# Substitutions in a minibinder against UPF0102 protein IAD18_04675

The target is the bacterial UPF0102 protein IAD18_04675.

Target sequence: MAKHNIFGKKGEEAAFEVLLKNGYLIRDRNWRCGKYEIDIVAEKNNRIIIVEVKTRKEHVPDISQVITRAKIRHLIAAGNAYLSFFRLSNEIQFDVILITGEDENDFTVEHIPDAFMAPLQTYGQSSNL

Starting binder: MLTREEVLDEIAFYKKLVRIYKQELADVRAGKIKGPSPTDAGKLERHIAHRQGRVRYFEAMLQ

Co-folded model of the target and the binder:
């Protein structure tokens, strides 16, 4: 795994254990196809779940502070590429796993299911700041 | 770039998933209802085959 993080293998294992405990089937990790990269792909309730793993030293109260609009659009495109590659017709869901702490011996894991949805027309409206 | 150790870690990861899903498949075939992740046998078979393909992909990197 080329992605570095200060939580090492313990952080990665904790992320997978949370998903398994929450009834997810793990399909892939670090899935790459061309320009697309997905940290974890899972399945639950006939949905394909694209999971982004974010690390932080301090708790962040608002998920919008941990994932940018550009990253959201990229993950949506990557998820669609995953569905096309495997010829899947499932609904898609986007989750975030937030790992917060100092190092591999002192961290917490938060699983935020359905953290964002594919952009709809209203998401691009500019009149409100 | 993956090192040899990282490739071995990927192999171990996918082999663990195969073991987990083979046990779930056996439970489904035996008519048992298991935990919060029930799924049908056909889906589990496809999941196992895909993860086994991932094992073979990474094993080829060691040659």
């Amino acid at each position: 795994m080329a992605k570095h993080n200060i939580f090492g293998k313990k952080g990665e294992e904790a992320a997978f254990e949370v998903l398994l405990k929450n009834g997810y089937l793990i399909r892939d990790r670090n899935w790459r196809c061309g320009k697309y990269e997905i940290d974890i792909v899972a399945e639950k309730n006939n949905r394909i779940i694209i999971v982004e793993v974010k690390t932080r030293k301090e708790h962040v109260p608002d998920i919008s502070q941990v994932i940018t609009r550009a990253k959201i659009r990229h993950l949506i495109a990557a998820g669609n590429a995953y569905l096309s590659f495997f010829r899947l017709s499932n609904e898609i869901q986007f989750d975030v796993i937030l790992i917060t702490g100092e190092d591999e011996n002192d961290f917490t894991v938060e699983h935020i299911p359905d953290a964002f949805m594919a952009p709809l027309q209203t998401y691009g409206q500019s009149s409100n700041l | 770039m993956l090192t040899r150790e990282e490739v071995l870690d990927e192999i171990a990861f996918y082999k663990k998933l195969v073991r987990i899903y083979k046990q779930e498949l056996a439970d489904v075939r035996a008519g048992k209802i298991k935990g919060p992740s029930p799924t049908d046998a056909g889906k589990l078979e496809r999941h196992i085959a895909h993860r086994q393909g991932r094992v073979r992909y990474f094993e080829a990197m060691l040659q």

All structures and outcomes are computed predictions, with no experiment behind them.

Mutant 1 changes Y to R at position 21, in binder helix 1. Y21 packs against target L25 and hydrogen-bonds to the backbone of target I26. With this substitution, the binder is predicted to underperform the parent sequence, the best design so far. No reliable complex emerges; a flexible, charged arginine probably replaces the ring poorly on this nonpolar patch.

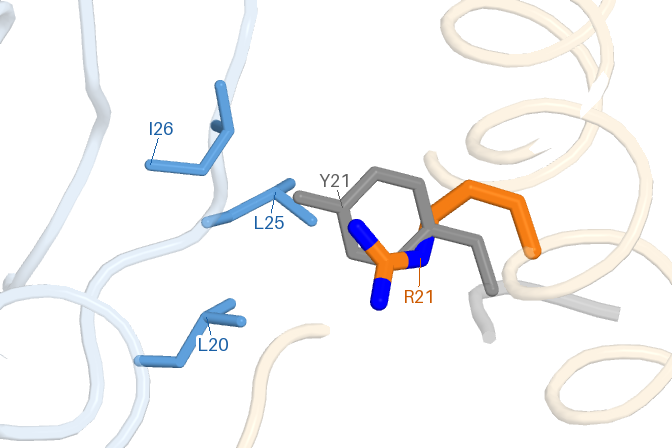
Y21R near target L20, L25 and I26, with the old side chain gray, the new one orange and target residues blue. Here and below, any dashes link polar atoms that lie close in one sampled model; a bond that most other predictions lack is treated as absent in the text.

Mutant 2 changes E to R at position 10, L to Y at 17 and K to S at 43. E10 and K43 form salt bridges with target R29 and E43, respectively, and L17 rests on target I26. Should these substitutions be made, recognition is expected to deteriorate. The binding mode is unresolved, though R10 may repel target R29.

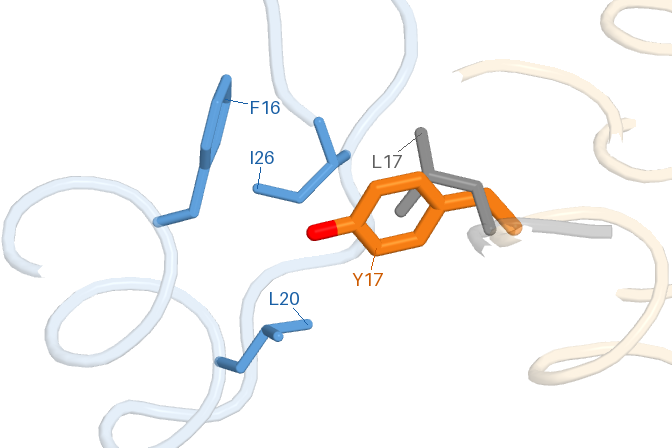
L17Y near target F16, L20 and I26.

Mutant 3 changes E to D at position 5, F to R at 13 and E to L at 24. E5 has no lasting target contact, F13 lies against target F16 and R29, and E24 grazes target L25. The model suggests a looser binder than the parent, with no dependable placement. Losing the phenyl ring is one possible cause.

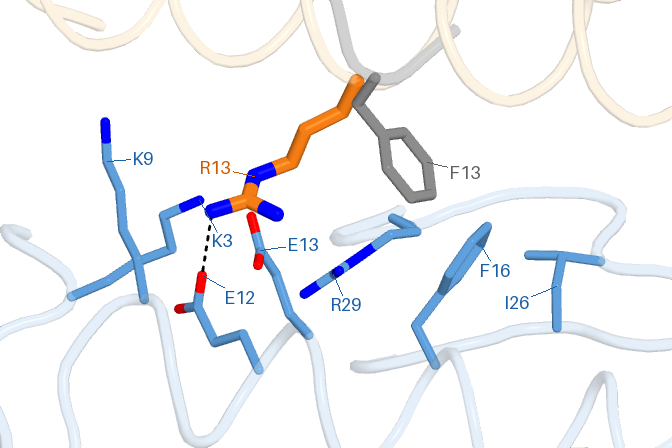
F13R near target F16, I26 and R29.

Mutant 4 changes L to T at position 17, Y to R at 21 and R to K at 51. L17 and Y21 cover target I26 and L25, while R51, in helix 2, lies along target R27 and hydrogen-bonds to its backbone. This mutant is a weaker predicted binder. Its position is uncertain, and Y21R, unfavorable alone, could be enough to explain the result.

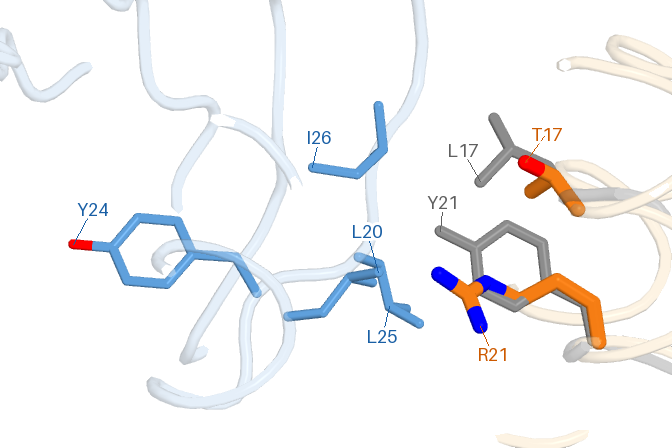
Y21R and L17T laid onto the parent's pose, near target L20, Y24, L25 and I26.

Mutant 5 changes F to E at position 13, I to Y at 20 and R to H at 54. F13 contacts target F16 and R29, I20 brushes target L20, and R54 pairs with target D28. With these substitutions, the binder is expected to fall behind the parent. No trustworthy complex forms, perhaps because both a ring and a positive charge leave their partners.

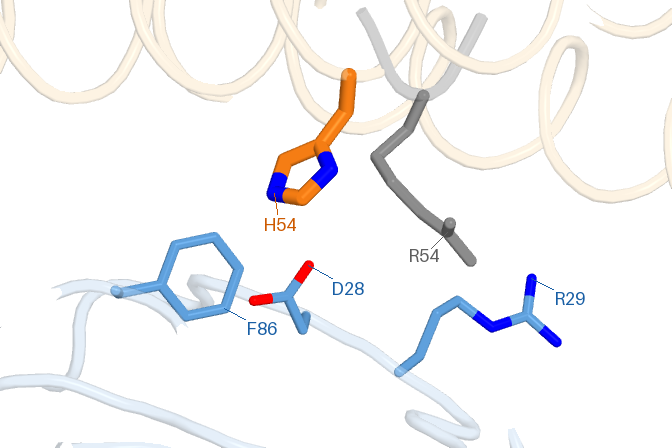
R54H near target D28, R29 and F86.

Mutant 6 changes only F to Y at position 13, the ring against target F16 and R29. Should this substitution be made, predicted recognition deteriorates. The model cannot place the binder with confidence, suggesting that even an added hydroxyl suits this site poorly.

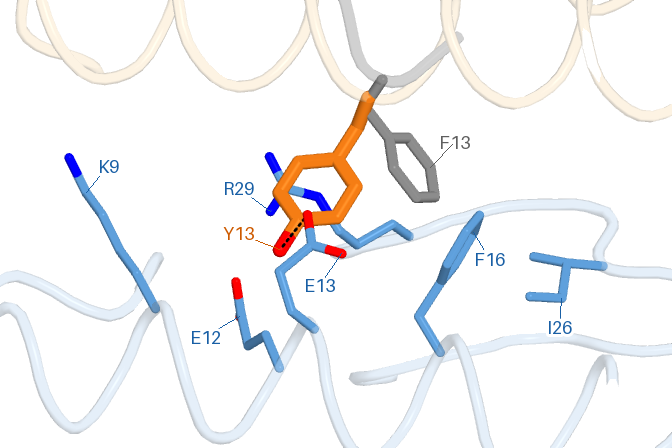
F13Y near target E12, F16, I26 and R29.

Mutant 7 changes E to N at position 10, the helix 1 salt-bridge partner of target R29. The substitution likely makes a tighter binder in the model, and the mutant becomes the parent. N10 hydrogen-bonds to target R29, and binder D9 takes over the salt bridge, while binder K16 loses its pairing with target E17. A neutral amide may let both neighbors engage the arginine without crowding negative charges.

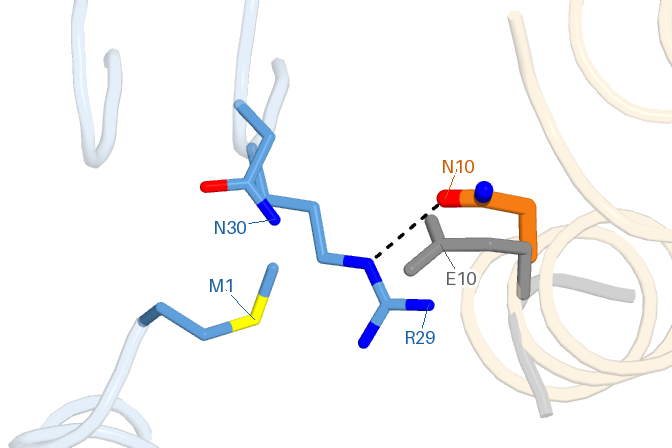
E10N near target M1, R29 and N30.

Mutant 8 changes H to I at position 47, in helix 2. H47 sits against target L25, R27 and E43 and hydrogen-bonds to that glutamate. The mutant is a much weaker predicted binder, with no reliable pose. Isoleucine branches close to the backbone and may be the wrong shape to reach across these strand residues.

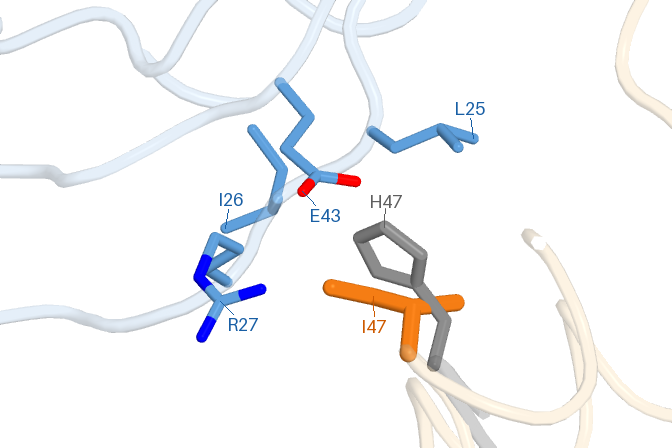
H47I near target L25, I26, R27 and E43.

Mutant 9 changes F to Q at position 13, Y to I at 21 and K to N at 43. The old residues meet target F16 and R29, target L25 and I26, and target E43, respectively. With all three included, the binder is predicted to trail the parent badly. Its placement is unresolved, plausibly because two aromatic anchors and a charge disappear together.

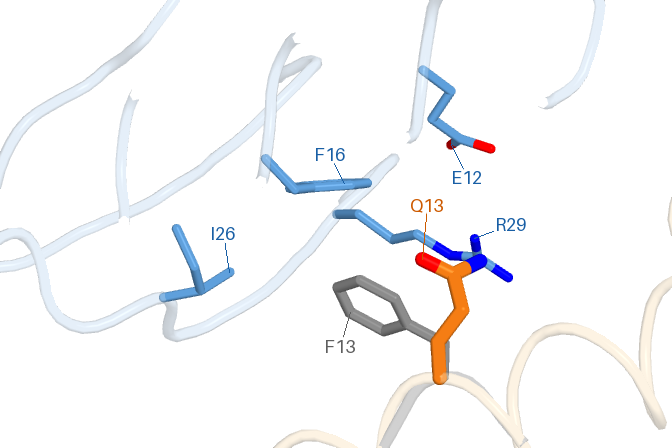
F13Q laid onto the parent's pose, near target E12, F16, I26 and R29.

Mutant 10 changes R to K at position 54, which forms a salt bridge with target D28. Should this substitution be made, recognition is expected to improve, so it is carried forward. K54 keeps the bridge, binder Y21 reaches target L20, and binder K16 regains target E17. Binder Y14 loses a hydrogen bond to target D28, and H50 leaves target F86. Binder R51 no longer holds its charge close to target R27, so the smaller lysine may permit a shift that eases repulsion.

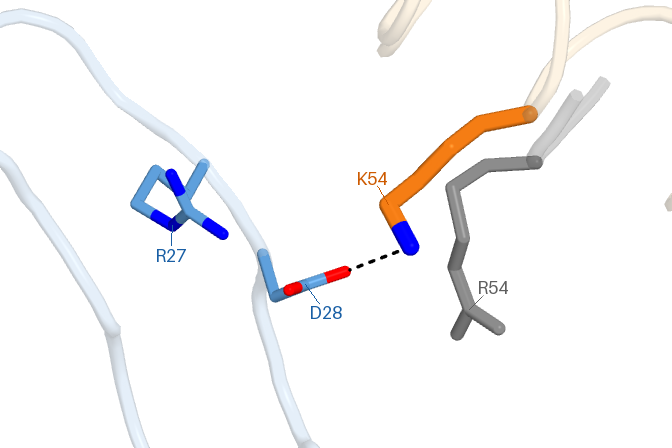
R54K near target R27 and D28.

Mutant 11 changes G to A at position 42, H to Y at 50 and Q to E at 52. None of these helix 2 residues steadily touches the target in the parent. The set likely makes a far looser binder, according to the model. Y50 reaches target F86, A42 and E52 stay uninvolved, and binder R51 again approaches the like charge of target R27. These contacts do not readily explain so large a loss.

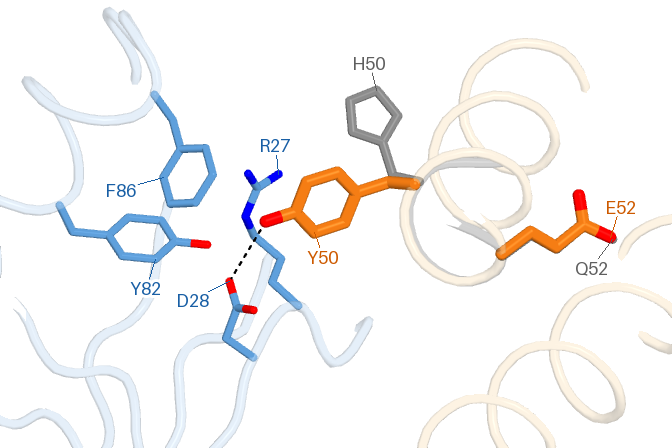
H50Y and Q52E near target R27, D28, Y82 and F86.

Mutant 12 changes F to Y at position 13, L to Y at 44 and R to H at 51. F13 meets target F16 and R29, L44 skims target L25, and R51 lies along target R27, bonded to its backbone. The mutant is a much weaker predicted binder. Y13 retains its packing, Y44 covers target L25, and H51 bonds to the target I26 backbone instead. Binder H50 gains target R27, D28 and F86. The contacts leave the decline unexplained, although F13Y is unfavorable alone.

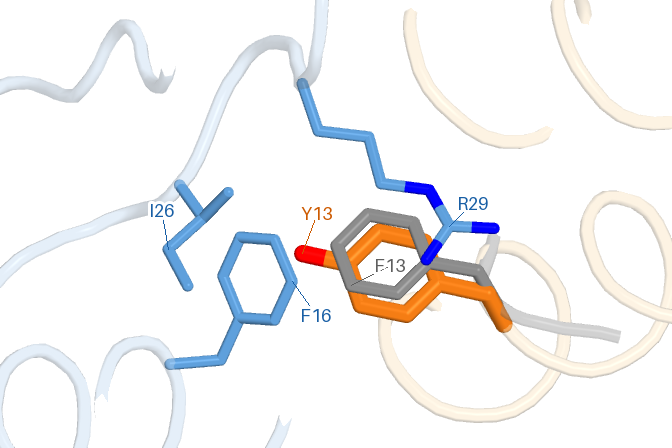
F13Y near target F16, I26 and R29.

Mutant 13 changes F to Y at position 13, I to V at 20 and P to V at 36. Beside F13's packing on target F16 and R29, I20 only brushes target L20, and loop residue P36 grazes target N22 and G23. With these included, the binder is expected to fall far short of the parent. No dependable complex emerges; losing proline's rigidity may compound the cost of F13Y.

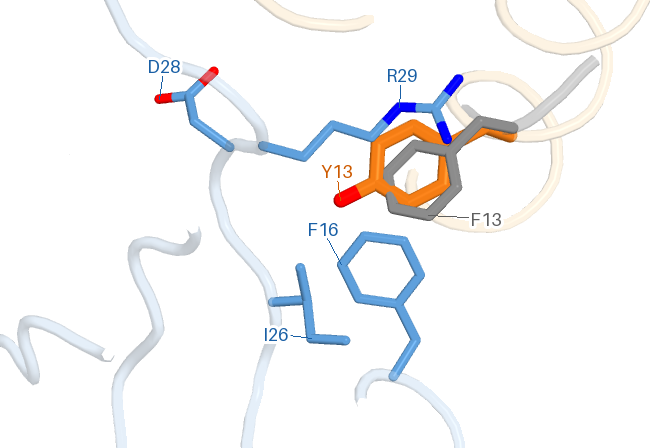
F13Y near target F16, I26, D28 and R29.

Mutant 14 changes T to S at position 3, R to L at 51 and F to Y at 58. Only R51 steadily contacts the target, through the side chain and backbone of R27. Should these substitutions be made, predicted recognition improves greatly, and all three enter the parent. L51 packs against target R27, while S3 and Y58 remain uninvolved. Binder Y21 bonds to the target Y24 backbone, K43 bonds to target N46, and H47 gains target I26, although K16 loses target E17. Leucine plausibly covers the arginine's aliphatic stem without repelling it, but its contribution is not isolated.

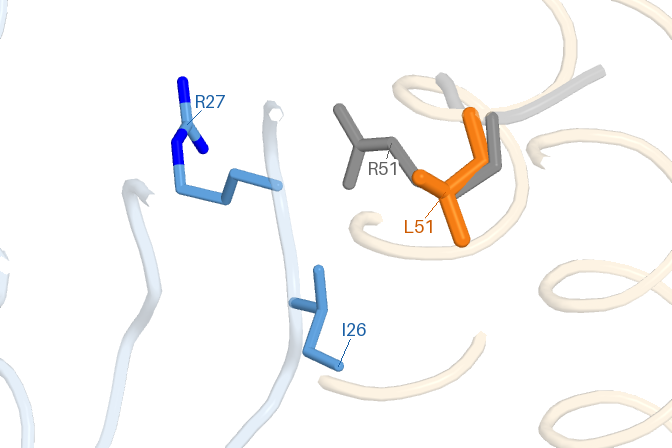
R51L near target I26 and R27.

Mutant 15 changes D to Y at position 40, H to M at 47 and H to Y at 50. D40 has no stable contact, H47 spans target L25, I26 and R27, and H50 touches target R27 and F86; both histidines bond to the target backbone. The set likely gives a tighter binder in the model and is retained. Y40 and binder L44 now pack against target L25, and M47 stretches across target L25, R27 and E43. Y50 contacts target R27, D28 and F86, hydrogen-bonding to D28. Broader nonpolar coverage may outweigh lost backbone bonds, including that of binder Y21 to target Y24. Since H50Y also occurs in mutant 11, its value may depend on the accompanying residues.

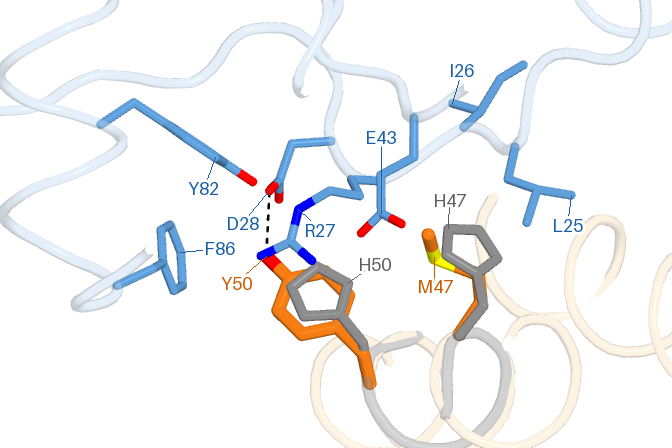
H50Y and H47M near target L25, R27, D28, E43 and F86.

Mutant 16 changes Y to F at position 50, removing the hydroxyl that bonds to target D28. The mutant is predicted to be about as effective a binder, and the parent stands. F50 still packs against target R27 and F86, suggesting that the ring matters more than the hydrogen bond.

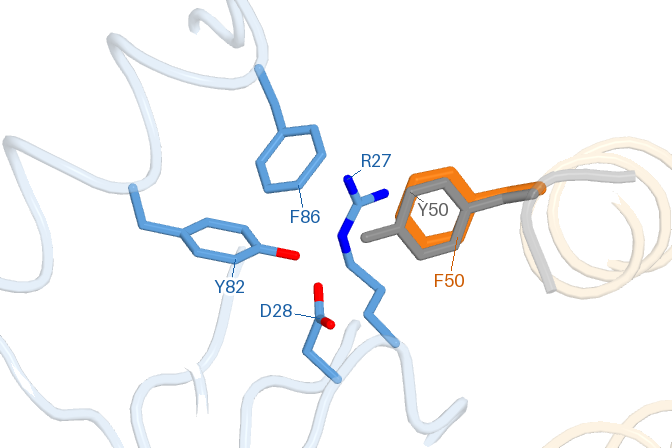
Y50F near target R27, D28, Y82 and F86.

Mutant 17 changes E to D at position 6, N to A at 10 and F to K at 13. E6 has no steady partner, N10 bonds to target R29, and F13 rests against target F16 and R29. With these included, the binder is expected to underperform the parent by a wide margin. D6 grazes target H4, A10 scarcely reaches target R29, and K13 lies against target E12, F16 and R29. Helix 1 gains some contacts, but binder Y40 and M47 leave target L25. A weakened hold on target R29 may unsettle both helices.

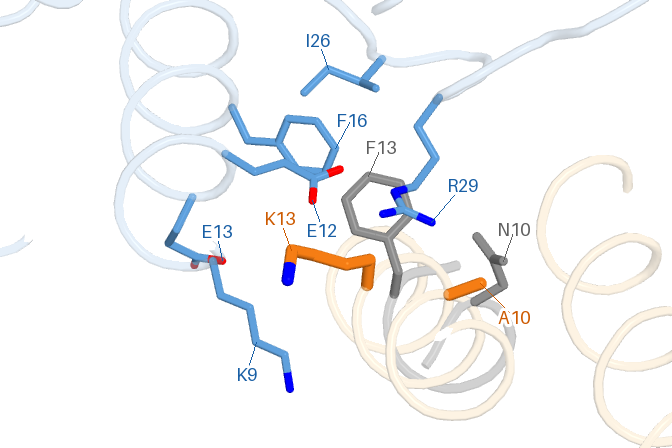
F13K and N10A near target E12, F16 and R29.

The best design is mutant 15, which carries the substitutions from mutants 7, 10 and 14 and is predicted to bind far better than the start.

Final binder: MLSREEVLDNIAFYKKLVRIYKQELADVRAGKIKGPSPTYAGKLERMIAYLQGKVRYYEAMLQ

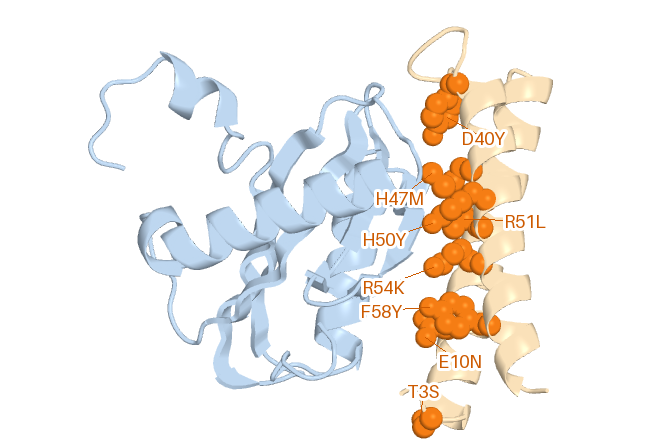
The final complex, with the target pale blue, the binder pale orange and side chains that differ from the start as orange spheres.

The predictions favor a binder that covers the target strand from L25 to R29 with nonpolar side chains, supported by a few polar contacts. In helix 1, they favor phenylalanine at 13 against target F16 and R29, leucine at 17 on target I26, and tyrosine at 21 on target L20, L25 and the I26 backbone. Aspartate at 9 and a neutral amide at 10 suit target R29.

In helix 2, they favor an aromatic ring at 50 against target R27 and F86, and lysine at 54 for target D28. Tyrosine at 40 and methionine at 47 around target L25, and leucine at 51 on target R27, are supported only as parts of combined substitutions. The predictions argue against replacing F13, even with tyrosine, against arginine at 21 or isoleucine at 47, and probably against a positive charge beside target R27.